Recognition of beta-L-arabinobiosidase by an antibody Fv

The target sequence, from beta-L-arabinobiosidase (hypBA2) of Bifidobacterium longum subsp. longum, is: TNVDSASKSTTNVAKDADVTGTTYAEKDTNYPAKNAVDGKTVMESFWGTKGSENKTDTLNIKFKDGKQKIDDIRLYFYQSSSSQTISGYAEPANYKLEYQKDDGTWAPIADQVRTPNYAGANYNRIQFTPVETTTIRVTFTPQAGMAVGVKEIEAYNT

The starting binder is: VH: QVQLVQSGAEVKKPGASVKVSCKAFGYTFTGHYLHWVRQAPGQGLEWVGWINPNSGDTNYAQKFQGRVTMTRDTSISTAYMELSRLRSDDTAVYYCARVRWGYDAFDIWGQGTMVTVSS VL: DIQMTQSPSSVSASVGDRVTIACRASQSISSYLNWYQQRPGKAPQLLIYYASSLQSGVPSRFSGSGSGTDFTLTINSLQPEDFATYYCQQSYYTPWTFGGGTKLEIK

Predicted starting complex, target first:
């Protein structure tokens, strides 16, 4: 392996992650949680919360290859528009990023630099001091009257 | 030095409007939401609303909906809160405060602006 | 909206005492609970975030604990500058809401 770049790569470690533990699993729609980690950012491949009665919903991402060092998360939201056939989705009002510590407890990912600093309609990049973890979760608060659609979540060590 | 500096005290009559300013120093103004929180004399803290200084988007507490307007001027790193149709129970100190993402806490507060509404 | 209930509403104590302030949320807020100190005539200042983490520059005699719905701020060995009003605040659900405050007075 390349020793100088062994822990730095362009590899998305969230791809094909285990999404068990996600708080809303749509049974009557085509927008399951696995769509958020399938490596596609196209409009028809997203996890959707339409129909959820929860005040918030949490996407749980357990990395396929176990413990990873990450410092960079990318979130891609689905947003309904006049040119879209799937209605009722907008970026969330806010989101909270957490990682699981070795003892199984959760902690917020600290000192985030968000680009943009609000939930952007499509692309969001969140950079932070590296953490080592097997699992991240993101809790979304929807805008009033809207559902949240997550096209993809990616995680990198940059 | 990171700080938020607010405009001076105001005395207003019922029915008037007030506009309070909050100028940011020492950080990227558009990189953090600003919240407005008020405190009536001898009372606790009450959330008024927030503004995203980058986009101009706002969210107001329902009790202030229709009476409050939050704006900003990014060229001078300044946010504004305007409250109209003032009543005596709007007498309070009005604070602006910056959000620290991750823990979602107010890490920097302005010094406060006293608004007194009296006939 | 999430109701935050602080107790007691006031407490009298002497320099050197240990004081405990409770804060209860109307439903679980995980650990997204912050504590602020407000000295008379001053703006609030962040003391503790995420239930138990101490803000930079805050003396170690302050500590926070709890998760879910029940939270505690503890001040060990009170100093003269600690006589102030303390507020808890949840940041898990929008709108963010504050407790009613606890005034700590010198005995």
């Amino acid at each position: 392996t390349n020793v100088d770049s062994a822990s730095k790569s362009t590899t998305n470690v969230a791809k094909d992650a285990d999404v068990t533990g996600t708080t809303y699993a749509e049974k009557d729609t085509n927008y399951p949680a696995k769509n958020a980690v399938d490596g596609k950012t196209v409009m028809e491949s997203f996890w959707g919360t339409k129909g959820s009665e929860n005040k918030t919903d949490t996407l749980n991402i357990k990395f396929k290859d176990g413990k990873q060092k990450i410092d960079d998360i990318r979130l891609y939201f689905y947003q309904s528009s006049s040119s879209q056939t799937i209605s009722g989705y907008a970026e969330p009002a806010n989101y909270k990023l957490e990682y699981q510590k070795d003892d199984g407890t959760w902690a917020p990912i600290a000192d985030q630099v968000r680009t943009p600093n609000y939930a952007g309609a499509n692309y969001n990049r969140i950079q932070f001091t590296p953490v080592e973890t097997t699992t991240i979760r993101v809790t979304f608060t929807p805008q009033a009257g809207m559902a949240v659609g997550v096209k993809e979540i990616e995680a990198y060590n940059t | 030095q990171v700080q938020l500096v607010q405009s001076g005290a105001e005395v207003k009559k019922p029915g008037a409007s007030v506009k309070v300013s909050c100028k940011a120093f020492g950080y990227t103004f558009t990189g953090h939401y600003l919240h407005w929180v008020r405190q009536a004399p001898g009372q606790g803290l009450e959330w008024v609303g927030w503004i995203n200084p980058n986009s101009g988007d706002t969210n107001y507490a329902q009790k202030f909906q229709g009476r409050v307007t939050m704006t900003r001027d990014t060229s001078i790193s300044t946010a504004y809160m305007e409250l109209s149709r003032l009543r005596s129970d709007d007498t309070a100190v009005y604070y602006c405060a910056r959000v620290r993402w991750g823990y979602d806490a107010f890490d920097i507060w302005g010094q406060g602006t006293m608004v007194t509404v009296s006939s | 909206d999430i109701q935050m209930t602080q107790s007691p509403s006031s407490v009298s104590a002497s320099v050197g005492d240990r004081v405990t302030i409770a804060c209860r949320a109307s439903q679980s807020i995980s650990s997204y609970l912050n504590w602020y100190q407000q000295r008379p005539g001053k703006a609030p200042q962040l003391l503790i975030y995420y239930a138990s983490s101490l803000q930079s520059g805050v003396p170690s005699r302050f500590s926070g604990s709890g998760s879910g719905t029940d939270f505690t701020l503890t001040i060990n060995s009170l100093q003269p500058e600690d006589f102030a009003t303390y507020y808890c605040q949840q940041s898990y659900y929008t709108p963010w809401t504050f407790g009613g405050g606890t005034k700590l007075e010198i005995k």

The site spans strands carrying A93, K96, E98, P108 and T139, and loops carrying K55, D111, N117, Y118 and Q143. Binder residues are marked heavy or light, unmarked residues belong to the target, and numbering is sequential along each chain. All structures and binding effects are computed, not measured. Each variant derives from the best design so far, called the parent.

The first variant changes Y to A at light position 50 and Y to W at light position 93. The parent has no reliable placement, so its contacts are unknown. Relative to it, the predicted interaction is equally poor, and both edits are dropped.

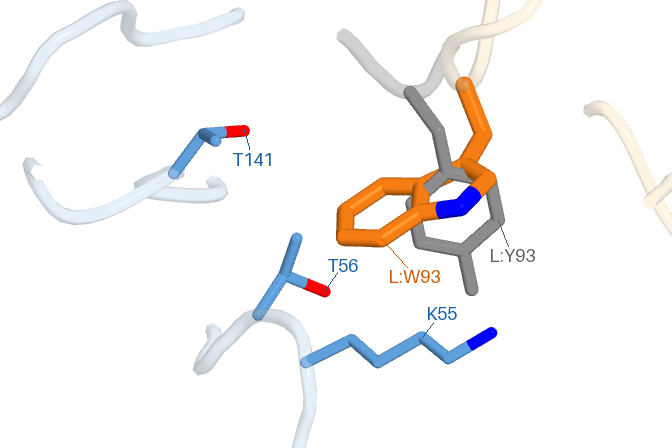
Y to W at light position 93 is shown with target K55, T56 and T141 (old side chain gray, new orange, target blue). Dashes in these pictures mark polar contacts in a single prediction; the text goes by what most predictions agree on, which may be fewer bonds.

The next variant pairs S to D at light position 28 with Y to A at light position 50. Binding is predicted to be on par with the parent, and the placement remains uncertain.

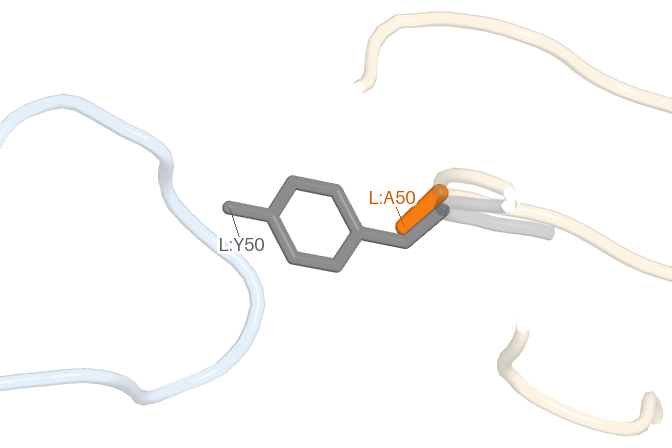
Y to A at light position 50 is shown, with the parent overlaid on the new pose.

With S to R at light position 53, in CDR-L2, predicted affinity stays just as low. No definite binding mode emerges.

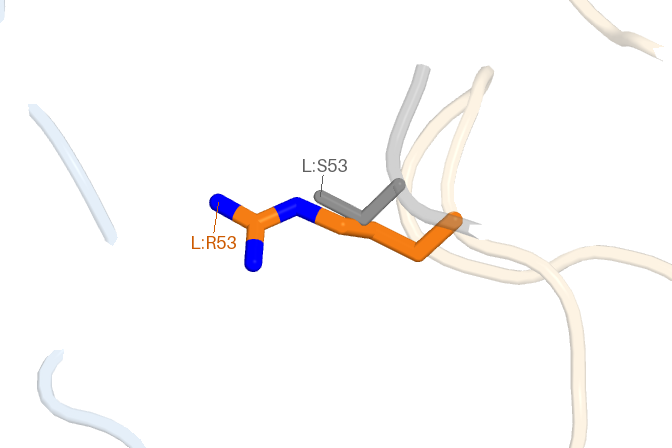
S to R at light position 53 is shown.

Another variant combines S to N at light position 30 with Y to A at light position 50. The modelled interaction is neither stronger nor weaker, and the starting design remains the parent.

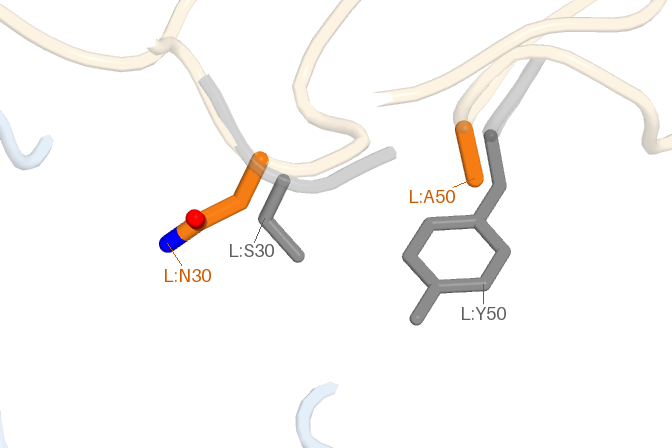
Y to A at light position 50 and S to N at light position 30 are shown in overlay.

Next comes S to E at light position 28, in CDR-L1. This variant is predicted to bind far more tightly and becomes the parent. The Fv now has a defined pose, yet light E28 makes no lasting contact, so its contacts do not explain the gain.

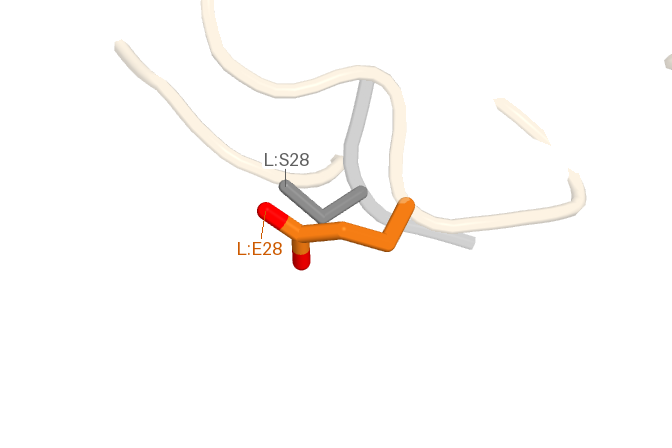
S to E at light position 28 is shown.

The following variant changes N to R at heavy position 54, E to S at light position 28 and Y to A at light position 50. Heavy N54 grazes N117, while light Y50 hydrogen-bonds to E98 and lies against W106, A107 and P108. Affinity is expected to fall sharply. The pose becomes uncertain, and no single edit can be blamed.

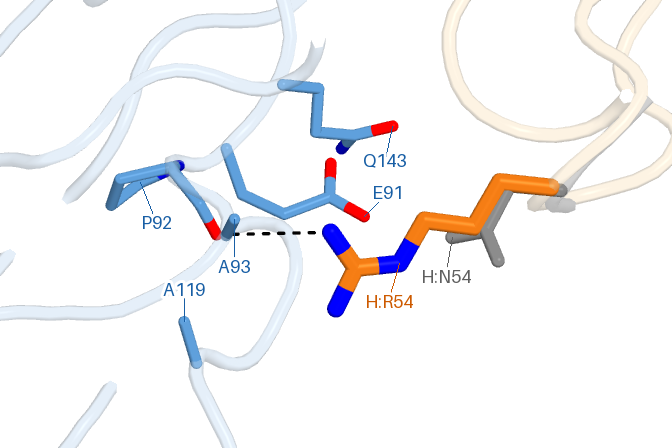
N to R at heavy position 54 is shown in overlay with target E91, A93 and Q143.

In the CDR3 loops, a variant changes W to F at heavy position 101, D to Y at heavy position 104 and Y to Q at light position 92. Heavy W101 rests on Q112 and R114, while K96 forms a salt bridge with heavy D104 and touches light Y92. The predicted interaction is much weaker, with no dependable pose. Removing a charge partner and aromatic surface around K96 may contribute.

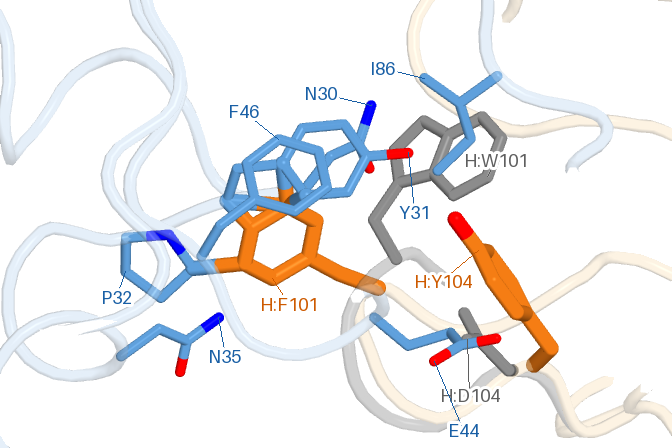
W to F at heavy position 101 and D to Y at heavy position 104 are shown in overlay with target Y31, E44 and F46.

Next, H to Y at heavy position 32, where histidine brushes N117, accompanies E to S at light position 28 and Y to A at light position 50. The variant is predicted to bind far more loosely. No settled pose remains to explain why.

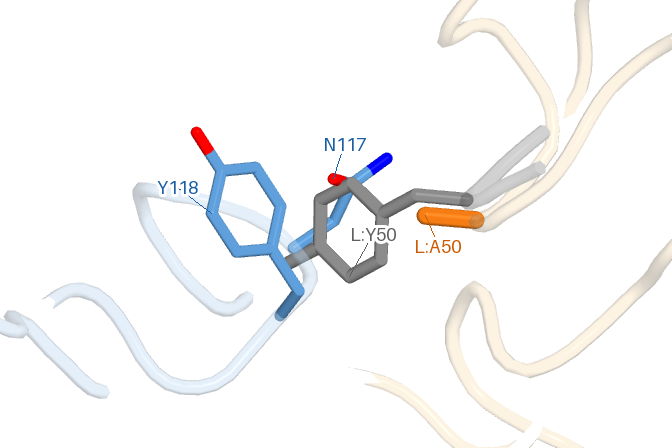
Y to A at light position 50 is shown in overlay with target N117 and Y118.

The same two light edits then accompany D to Y at heavy position 57, where aspartate has no regular partner. Predicted affinity increases, and all three edits are carried forward. The pose shifts: heavy Y57 grazes A93, and light A50 touches only P108. Heavy Y33 and heavy W101 gain hydrogen bonds to the backbones of A93 and N117, respectively, and heavy N54 meets Y118. Heavy R100 loses its salt bridge to D111, light Y32 its hydrogen bond to E98, and light Y93 its contact with K55. Since these light edits fare badly with other heavy edits, heavy Y57 probably matters, perhaps by favoring the new orientation.

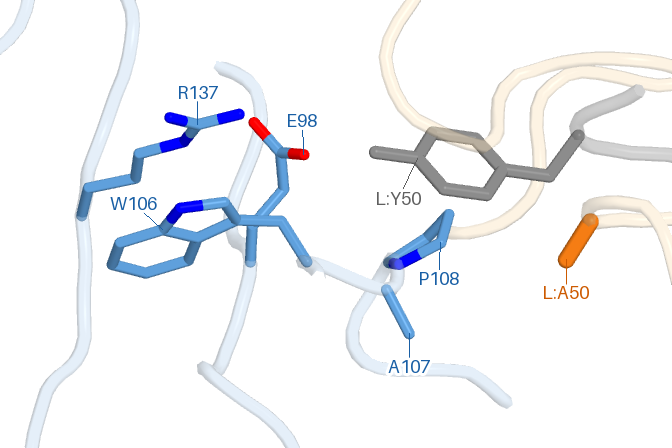
Y to A at light position 50 is shown with target E98, W106 and P108.

A heavy-chain variant changes G to S at position 31, H to Y at position 32 and Y to D at position 57. The glycine skims N117, the tyrosine skims A93, and the histidine has no stable contact. The modelled interaction is much weaker, and the placement is lost. This fits a role for heavy Y57 without isolating it.

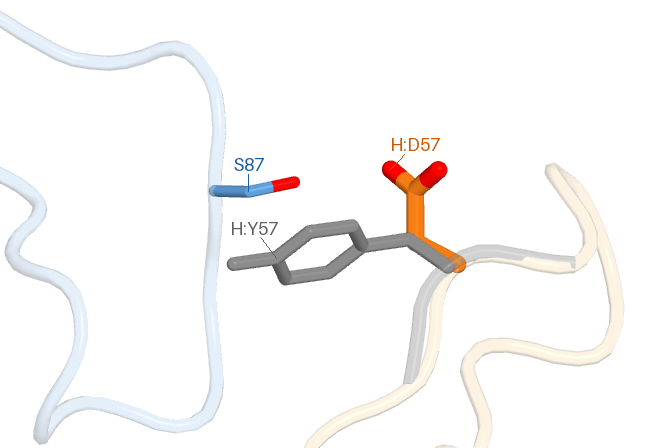
Y to D at heavy position 57 is shown in overlay with target S87.

In CDR-L3, the next edits are Y to W at light position 92 and T to Y at light position 94. Light Y92 only just reaches K96, E98, R137 and T139, and the light T94 backbone hydrogen-bonds to K55. The variant is predicted to bind more tightly and becomes the parent. Light W92 now rests against K96, E98 and T139, while light Y94 keeps the backbone bond and covers T141. Heavy D104 gains a hydrogen bond to N94, and light Y93 meets T56. The larger side chains probably fill space over the strands, though their shares cannot be separated.

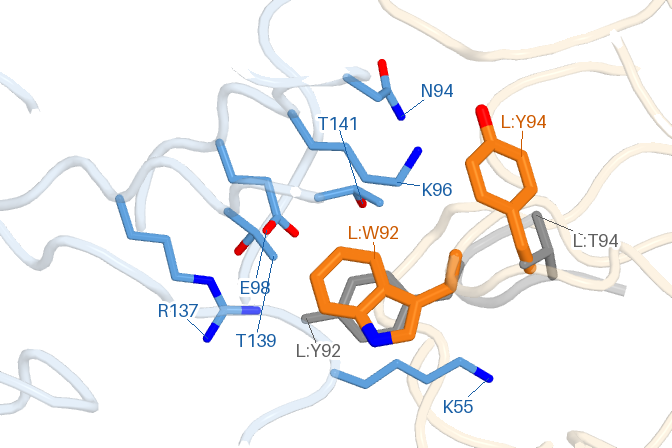
Y to W at light position 92 and T to Y at light position 94 are shown with target K55, K96, E98, T139 and T141.

Another variant changes Y to D at heavy position 57, now lying against Q143, and alters those two light residues: W to Y at position 92 and Y to F at position 94. Affinity is expected to drop steeply. Heavy D57 scarcely reaches Q143, light Y92 retains only K96, and light F94 keeps T141 but loses the K55 bond. Reduced packing plausibly outweighs a new hydrogen bond from heavy Y103 to D111.

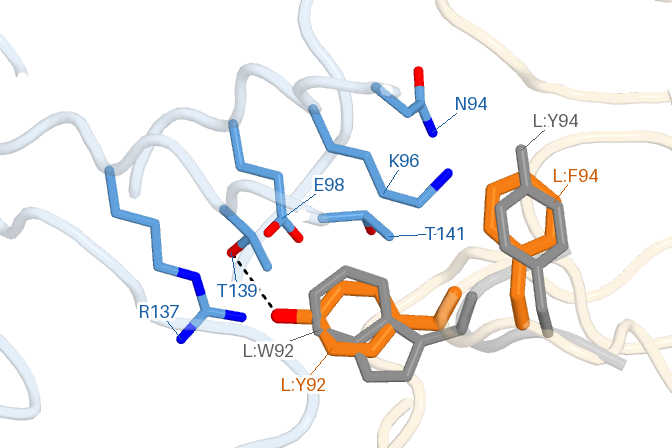
W to Y at light position 92 and Y to F at light position 94 are shown with target K96, E98, T139 and T141.

Next, Y to N at heavy position 57 replaces the ring on Q143, and S to R at light position 53 replaces a serine without a steady partner. The predicted interaction is weaker than the parent's. Heavy N57 hydrogen-bonds to Q143, light R53 forms a salt bridge with D111, and heavy W101 engages Q112. These gains do not explain the result, although exposed polar pairs often barely repay the cost of shedding water.

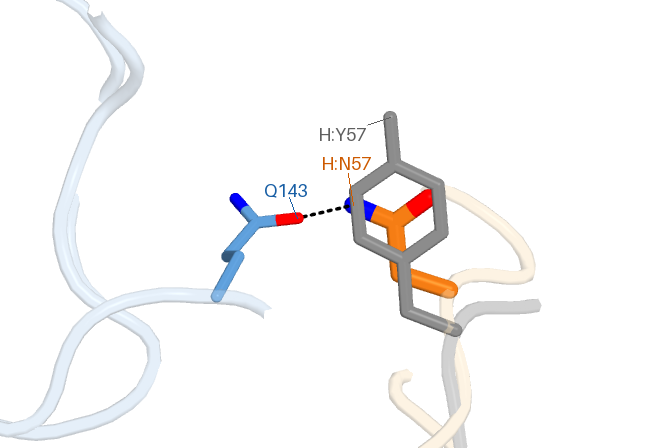
Y to N at heavy position 57 is shown with target Q143.

S to R at light position 53 is then made alone. Predicted binding is far looser. The arginine lies on A110, which heavy Y103 no longer touches. Despite new contacts elsewhere, heavy D104 loses N94 and light W92 loses T139. Arginine may crowd this edge, and it probably accounts for the preceding loss too, which heavy N57 appears to soften.

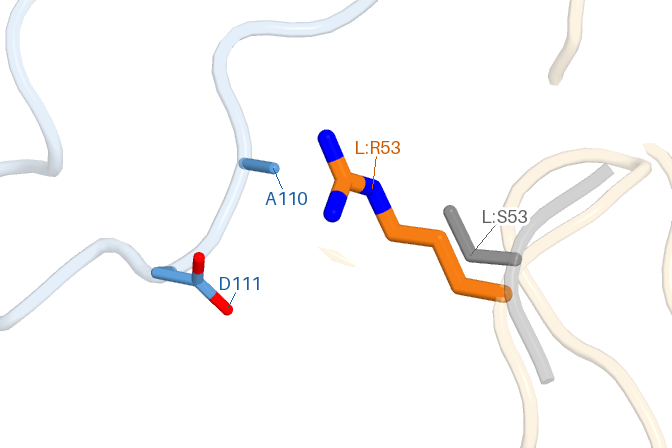
S to R at light position 53 is shown with target A110 and D111.

With N to H at heavy position 52, where asparagine makes no persistent contact, predicted affinity decreases. The histidine lies against N117 and Y118 and hydrogen-bonds to the N117 backbone, and nearby heavy residues add contacts. However, heavy D104 again loses N94 and light W92 loses T139, suggesting that a closer grip on this loop compromises the fit over the strands.

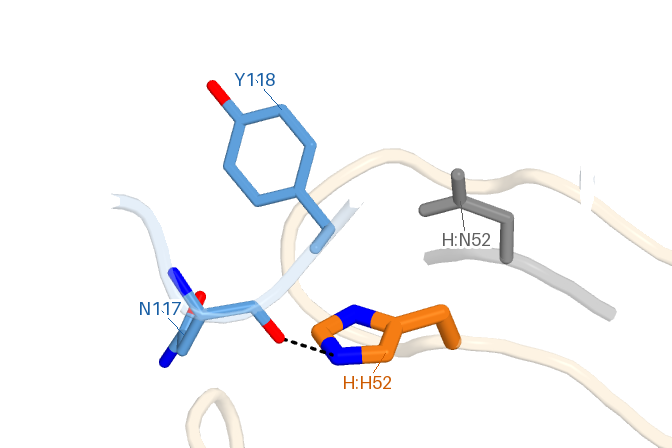
N to H at heavy position 52 is shown with target N117 and Y118.

The best design carries heavy Y57 with light A50, light W92 and light Y94. It is predicted to bind far better than the start, with moderate confidence in its interface. Its sequence is: VH: QVQLVQSGAEVKKPGASVKVSCKAFGYTFTGHYLHWVRQAPGQGLEWVGWINPNSGYTNYAQKFQGRVTMTRDTSISTAYMELSRLRSDDTAVYYCARVRWGYDAFDIWGQGTMVTVSS VL: DIQMTQSPSSVSASVGDRVTIACRASQSISSYLNWYQQRPGKAPQLLIYAASSLQSGVPSRFSGSGSGTDFTLTINSLQPEDFATYYCQQSWYYPWTFGGGTKLEIK

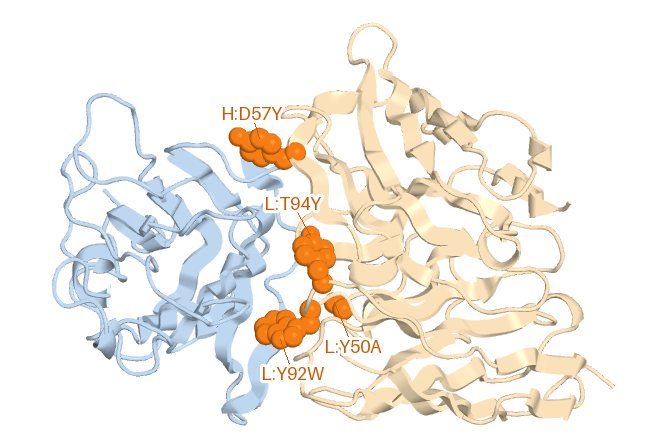
The final complex is shown with the target pale blue, the binder pale orange and the changed side chains as orange spheres.

The predictions favor a broad aromatic surface around a few polar anchors. An acid at heavy 104 pairs with K96 and N94, light S30 hydrogen-bonds to E98, and heavy Y33 bonds to the A93 backbone. Large rings at light 92 and 94 cover the strands, heavy W101 meets N117 and Y118, and heavy Y103 covers P108 and A110. Tyrosine at heavy 57 is favored together with a small residue at light 50. The predictions disfavor arginine at light 53, histidine at heavy 52 and combinations restoring aspartate at heavy 57. Extra contacts at the rim appear to be a poor trade when those with N94 and T139 are lost.